Designing a minibinder for a cyanobacterial peptidase C-terminal domain

The target is a protein from Nostocales that contains an archaeal/bacterial peptidase C-terminal domain.

Target sequence: MLNKTQKTKLFGVLAAISATCFLTPTPVRADNSQYIYEVGEQLAKAAIASGLGGYTLTHEPSIDLLTHGRSDYITVNLRAGTSYGIVGVCDRDCRDLDIALYDSRGNLIASDLQNDDIPTISINPTRSGTYRVRVDMASCNTSACYYGIGVFGQ

The starting design, a helical minibinder of 87 residues: MKISREEAVKEIMSLLREAFPDRKLSEKDLEIMANYLIDEMGLEEISKEDIKKFYEFFMEVVDKYDGKLSPEYAFVIALIAYLISKQ

In silico complex, binder last:
Amino acid sequence: MLNKTQKTKLFGVLAAISATCFLTPTPVRADNSQYIYEVGEQLAKAAIASGLGGYTLTHEPSIDLLTHGRSDYITVNLRAGTSYGIVGVCDRDCRDLDIALYDSRGNLIASDLQNDDIPTISINPTRSGTYRVRVDMASCNTSACYYGIGVFGQ
Amino acid sequence: MKISREEAVKEIMSLLREAFPDRKLSEKDLEIMANYLIDEMGLEEISKEDIKKFYEFFMEVVDKYDGKLSPEYAFVIALIAYLISKQ
């Protein structure tokens, strides 16, 4: 006198295969504070790795969001008689960042377009004045990445 | 004199609060900054002198920009200056 436990058989009825739209994970960027700390740390490390240890951070870092495949321009005033290193970094989703420097007359002075570990420009300006740094977000795994530009002088 | 991580966090938070007296930085924000500094310093042991050296760089940034920067941005600039100076 034993009650049988109800057995459930799984019957595989082929239902119409629903197209499941996987939401591609587009990471929501952290608030301003999060990416500012990340980029700031990378600027210091990149400057040290580029031989700029002991230099002075002479300009406010430029930290901003840049769309994959797009460019930004950053105006910097440089002084003749100071030796500068200009360093570019970007966040963890960035794969390639390129930088170039233009003088006050619009001439291309220098670029680091090679696939080096760290984009860096060295310049000893002969003229004080306005220069422009072009920043190219050459490869970003998300739609946009944060970049940082540091200017170090001695 | 070495101090515990907990003491270092509190010391840094106190200094950051003093640097921005007209800003109401949350305790959470201050704690995040303090922990970030300690982690980036990479020291096995922390001293009040290490904290003082960072604060000197931080106040130079605040003075230079006459309060135009957000606390977060001023902190990052001071952190960069501090880390570069150790080379």

The site comprises a target helix, roughly Ala30 to Ile48, and neighboring loops and strands. All structures and binding effects here are model predictions, not experimental findings.

Step 1. Binder Leu69 goes to Tyr and Ile84 to Thr. Leu69 grazes target Glu60, while Ile84 sits against target Ala44, Ile48, Phe152 and the Gly53 to Tyr55 loop. If the binder takes on both substitutions, its engagement will likely be impaired. Tyr69 hydrogen-bonds to Glu60, but Thr84 keeps only Phe152 and a backbone hydrogen bond to target Gly54. Threonine may be too small and polar for this hydrophobic patch, though it is not tested alone.

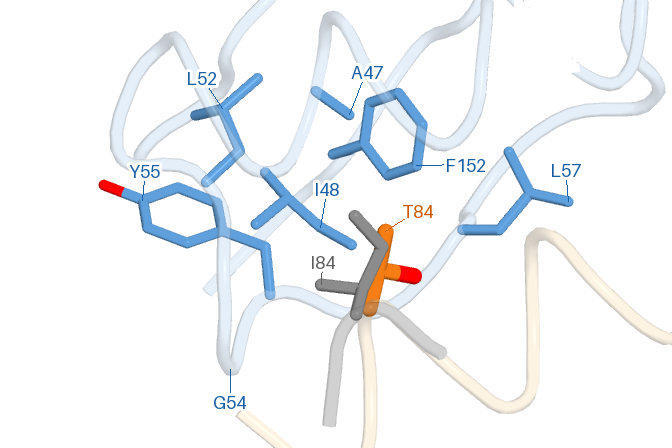
Ile84 to Thr near target Ile48, Tyr55 and Phe152, with the old side chain gray, the new one orange and target residues blue. Throughout, dashed lines are the polar contacts of just the one model drawn; some don't hold up in repeat predictions, and the text doesn't count them.

Step 2. Binder Tyr36 goes to Ala and Tyr73 to Asn. Tyr36 touches target Tyr37; Tyr73 meets target Ile36, Glu60 and Ile63 and hydrogen-bonds to the Pro61 backbone. I'd call the pair a predicted loser for binding. Ala36 still reaches Tyr37, but Asn73 only brushes Glu60, and the binder shifts. Removing two rings probably costs too much contact surface.

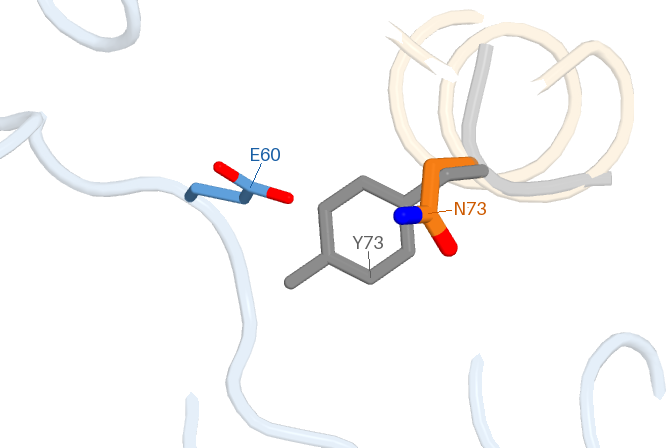
Tyr73 to Asn beside target Glu60, with the old binder laid onto the new pose.

Step 3. Binder Glu40, in helix 2, goes to Arg. The glutamate lies against target Glu41, which is also negative. In this variant, the binder's predicted hold is stronger. Arg40 forms a salt bridge with Glu41, and turning repulsion into attraction apparently outweighs the lost contact between binder Ile84 and target Gly54. Arg40 is carried forward.

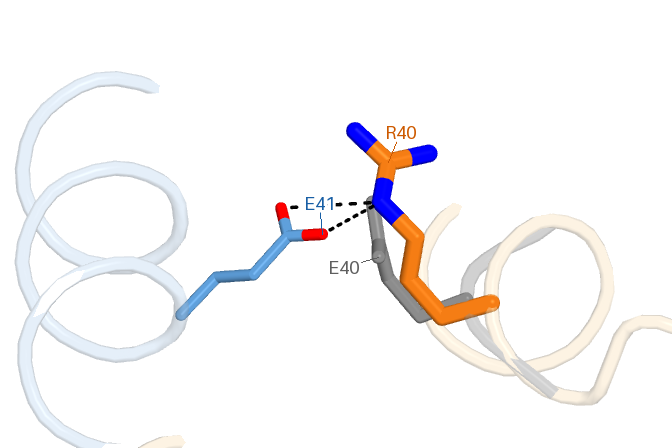
Glu40 to Arg beside target Glu41, with the old binder laid onto the new pose.

Step 4. Binder Tyr36 and Ile84 both go to Phe. Tyr36 now touches target Tyr37 and Glu38 and hydrogen-bonds to Glu41; Ile84 meets target Ala44, Ile48, Gly53 and Phe152. This variant should bind more tightly than the best design so far. Phe36 rests on all three of its predecessor's partners without the hydrogen bond, and Phe84 adds target Ala47, perhaps filling the hydrophobic patch better. Credit cannot be divided, and both are kept.

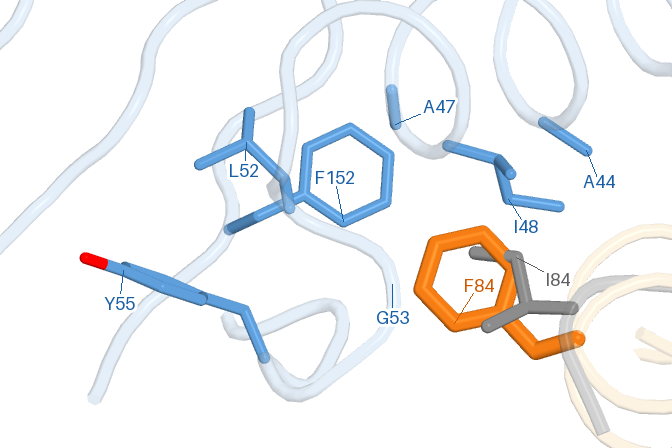
Ile84 to Phe among target Ala44, Ala47, Ile48 and Phe152.

Step 5. Binder Met33, which lies against target Tyr37 from helix 2, goes to Gln. If the binder takes on this substitution, its engagement will likely be severely impaired. No reliable bound arrangement emerges. A polar amide may be a poor replacement for methionine's nonpolar thioether beside an aromatic ring.

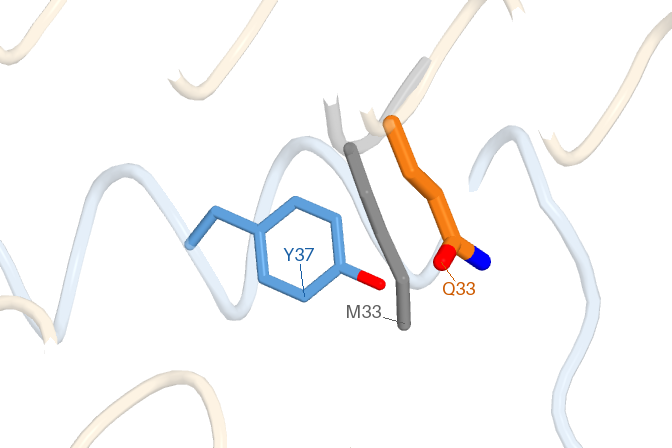
Met33 to Gln near target Tyr37, with the variant laid onto the earlier pose.

Step 6. Binder Ile32 goes to Leu and Phe58 to Leu. Ile32 touches target Ala30 and Tyr37, while Phe58, in helix 3, has no lasting target contact. I'd call the pair a predicted winner. Leu32 lies along target Ser33, Gln34 and Tyr37, and Leu58 stays clear of the interface. Leucine may fit the target helix better, though position 58 could act through the binder's fold. Both are carried forward.

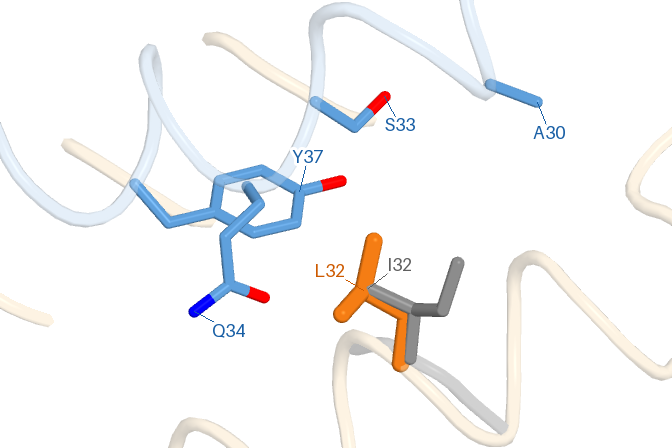
Ile32 to Leu beside target Ala30, Ser33, Gln34 and Tyr37.

Step 7. Binder Phe75, which meets target Tyr37 from helix 4, goes to Lys. In this variant, the predicted hold is far weaker. The binder finds no dependable placement, plausibly because a charge replaces a ring in the nonpolar cluster around Tyr37.

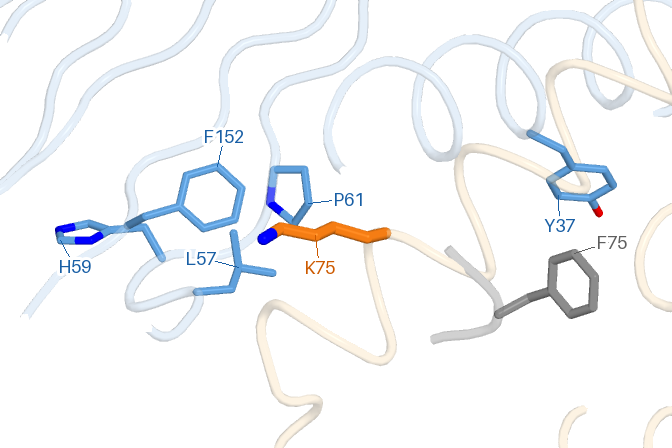
Phe75 to Lys with target Tyr37, Leu57 and Pro61, the variant laid onto the earlier pose.

Step 8. Binder Glu72, another helix 4 neighbor of target Tyr37, goes to Lys. This variant should bind about as well as the best design so far. Lys72 retains Tyr37 and hydrogen-bonds to target Ser33. Charge seems to matter little here, and Glu72 stays.

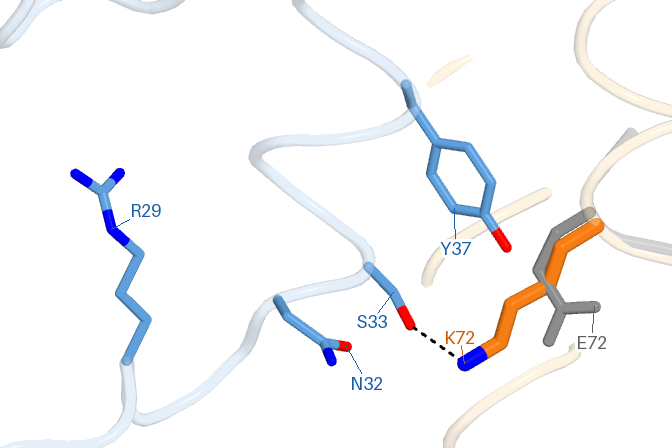
Glu72 to Lys near target Ser33 and Tyr37.

Step 9. Binder Tyr55 and Glu72 both go to Lys. Tyr55, in helix 3, makes no consistent target contact; Glu72 touches target Tyr37. If the binder takes on both, its engagement will likely be preserved. Lys72 behaves as before, and Lys55 is off the interface, which probably explains its lack of effect. Neither is kept.

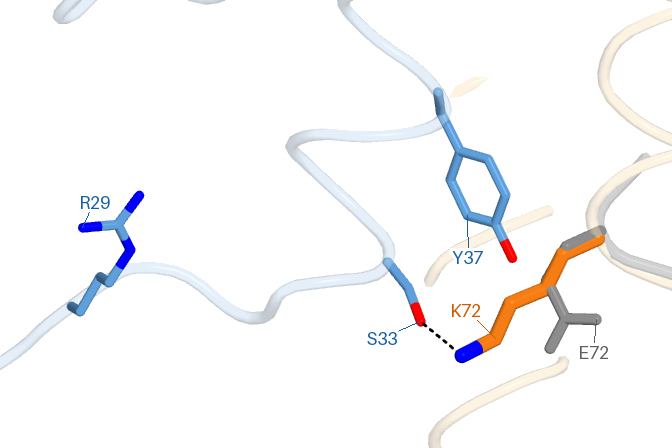
Glu72 to Lys with target Arg29, Ser33 and Tyr37.

Step 10. Binder Phe36 goes to Asn and Pro71 to Thr. Phe36 spans target Tyr37, Glu38 and Glu41, whereas Pro71 has no regular partner on the target. I'd call the pair a predicted loser. Asn36 retains only Tyr37, which binder Leu32 and Met33 cease to touch. The missing ring is a likely cause, although Thr71, still out of contact, could affect the fold.

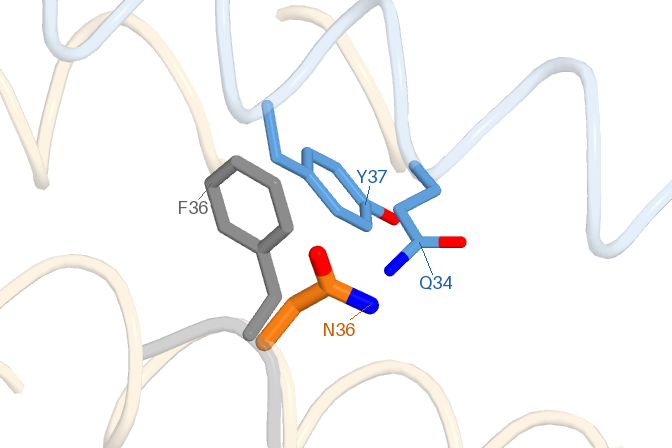
Phe36 to Asn near target Gln34 and Tyr37, with the old binder laid onto the new pose.

Step 11. Binder Asp29, in helix 2, just grazes target Ala30 and goes to Glu. In this variant, the predicted hold is essentially unchanged. Glu29 makes no lasting contact, suggesting a peripheral position. Asp29 stays.

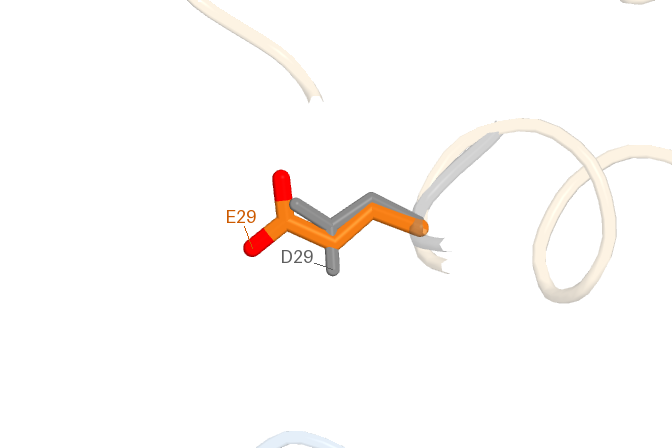
Asp29 to Glu, with the old binder laid onto the new pose and no target residue near enough to draw.

Step 12. Binder Met33, against target Tyr37, goes to Arg. This variant should bind less tightly than the best design so far. Arg33 touches Tyr37 and adds a hydrogen bond to it. Its long chain may partly mimic methionine, but the bond probably does not repay bringing a charge into nonpolar surroundings.

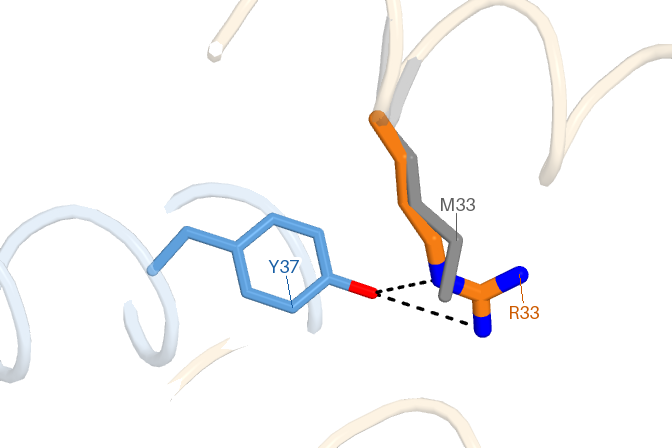
Met33 to Arg beside target Tyr37, with the old binder laid onto the new pose.

Step 13. Binder Phe36 goes to Tyr and Arg40 to Lys. Phe36 covers target Tyr37, Glu38 and Glu41, and Arg40 pairs with Glu41. If the binder takes on both, its engagement will likely be greatly impaired. Yet Lys40 keeps the salt bridge, and Tyr36 hydrogen-bonds to Glu41 and the target backbone. The contacts do not explain so large a loss, and neither substitution can be singled out.

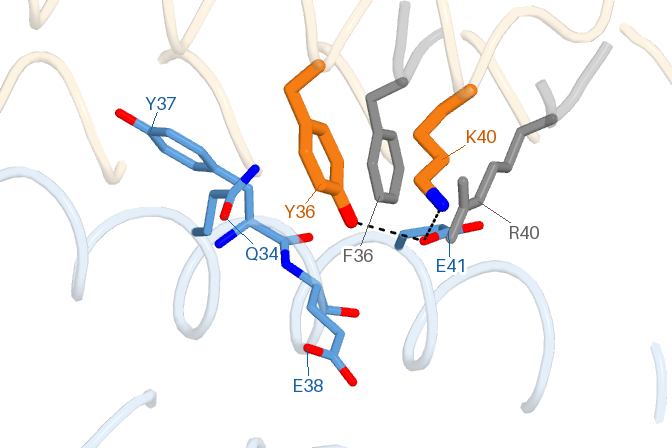
Phe36 to Tyr and Arg40 to Lys beside target Tyr37, Glu38 and Glu41.

Step 14. Binder Met33, on target Tyr37, goes to Ile. I'd call this a heavy loser for predicted binding. Ile33 still touches Tyr37, but the binder shifts: its Leu32 leaves target Ser33 and Tyr37, and its Phe36 leaves target Glu41. Together with glutamine and arginine, branched isoleucine suggests that the position needs both nonpolar character and methionine's slim, flexible shape.

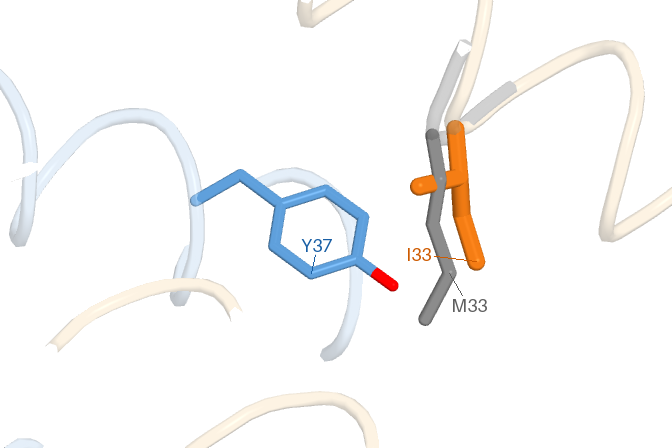
Met33 to Ile beside target Tyr37, with the old binder laid onto the new pose.

Step 15. Binder Ile77 and Gln87 both go to Phe. Ile77 touches target Leu57 and Pro61; the terminal Gln87 meets target Ile48 and hydrogen-bonds to the Gly53 backbone. In this variant, the predicted hold is weaker. Phe77 keeps only Pro61, and Phe87 only Ile48. Either a poorer fit at 77 or the lost hydrogen bond could be responsible.

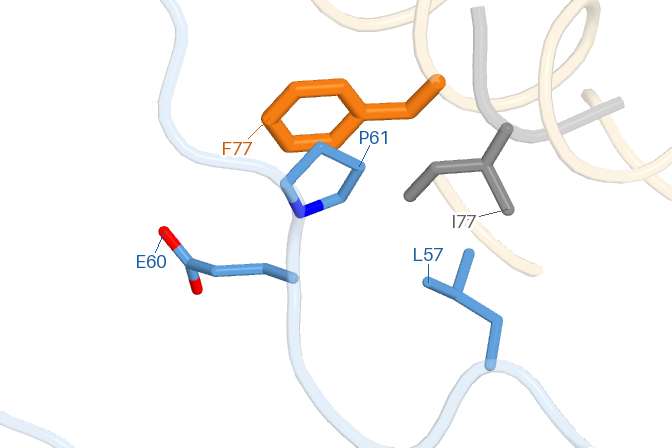
Ile77 to Phe near target Leu57, Glu60 and Pro61.

Step 16. Binder Met33 goes to Tyr and Tyr73 to Trp. Met33 touches target Tyr37, while Tyr73 now lies on target Glu60 and Pro61 and hydrogen-bonds to the Ile63 backbone. This variant should bind far less tightly than the best design so far. No trustworthy complex is obtained. Either larger side chain may crowd the interface, and the sensitivity of position 33 leaves tryptophan's role uncertain.

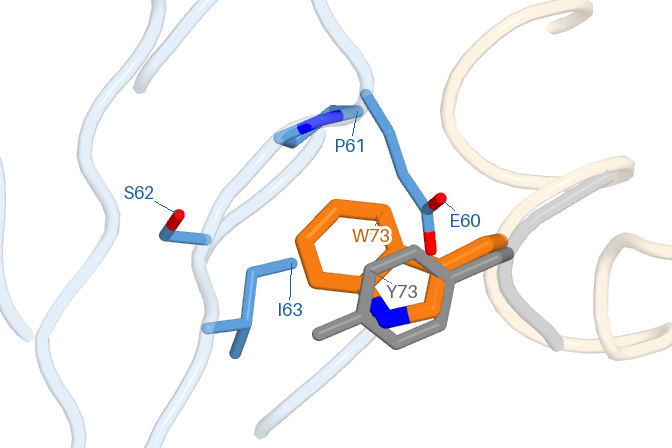
Tyr73 to Trp near target Glu60, Pro61 and Ile63, with the variant laid onto the earlier pose.

Step 17. Binder Glu72 goes to Lys and Tyr73 to Gln. Glu72 touches target Tyr37, and Tyr73 contacts target Glu60, Pro61 and Ile63. If the binder takes on both, its engagement will likely be impaired. Lys72 again bonds to target Ser33, but Gln73 offers only a hydrogen bond to Glu60, and the binder moves. Since Lys72 alone is neutral, losing the tyrosine is the probable cause.

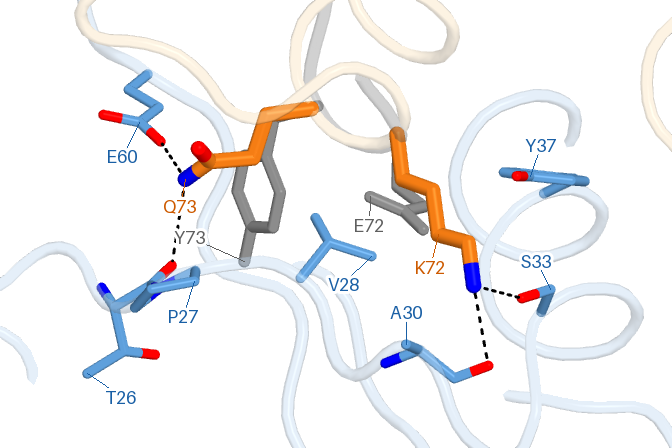
Tyr73 to Gln and Glu72 to Lys near target Ser33, Tyr37 and Glu60, with the old binder laid onto the new pose.

Step 18. Binder Ile77, which meets target Leu57 and Pro61 from helix 4, goes to Leu. I'd call this a predicted loser. Like phenylalanine earlier, leucine keeps Pro61 but misses Leu57. Isoleucine's branch near the backbone may be what lets it reach both.

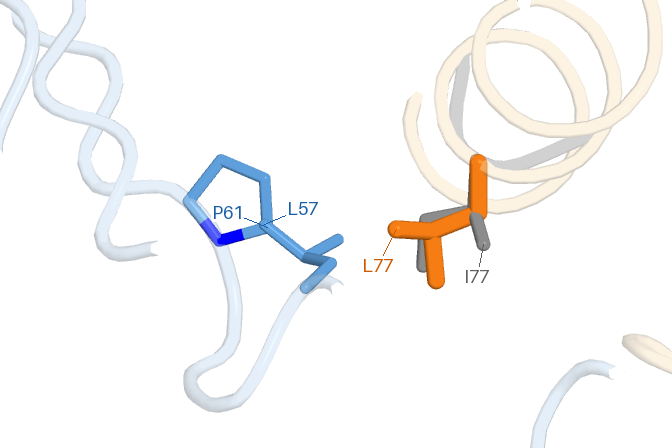
Ile77 to Leu near target Leu57 and Pro61, with the old binder laid onto the new pose.

The best design overall comes from step 6 and carries Ile32 to Leu, Tyr36 to Phe, Glu40 to Arg, Phe58 to Leu and Ile84 to Phe. It is predicted to bind far better than the start, with a confidently modelled interface.

Final sequence: MKISREEAVKEIMSLLREAFPDRKLSEKDLELMANFLIDRMGLEEISKEDIKKFYEFLMEVVDKYDGKLSPEYAFVIALIAYLFSKQ

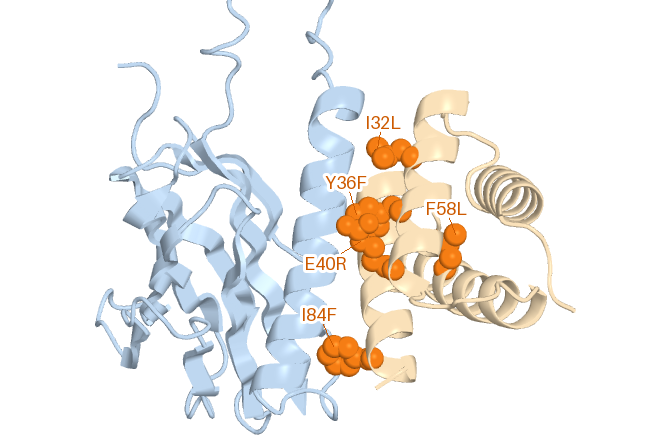
The final complex, with the target pale blue, the binder pale orange and side chains that differ from the start as orange spheres.

The predictions favor a nonpolar cluster around target Tyr37, built from binder Leu32, Met33, Phe36, Phe75 and Val76, with arginine at binder position 40 facing target Glu41. Farther along the target helix, they favor binder Ile80 and Leu83 on Ala44, and a large hydrophobic residue such as Phe84 against Ala47, Ile48 and Phe152. Binder Tyr73 supplies a ring and a hydrogen bond at target Glu60 to Ile63, and binder Ile77 suits target Leu57 and Pro61. Binder positions 29, 55 and 72 tolerate the substitutions tried.

The predictions disfavor a negative charge opposite target Glu41, replacing binder Met33 or Ile77, a charge at 75, and, less certainly, smaller polar side chains at 36, 73 or 84. On this surface, they give little reason to trade well-fitted nonpolar contact for an extra hydrogen bond.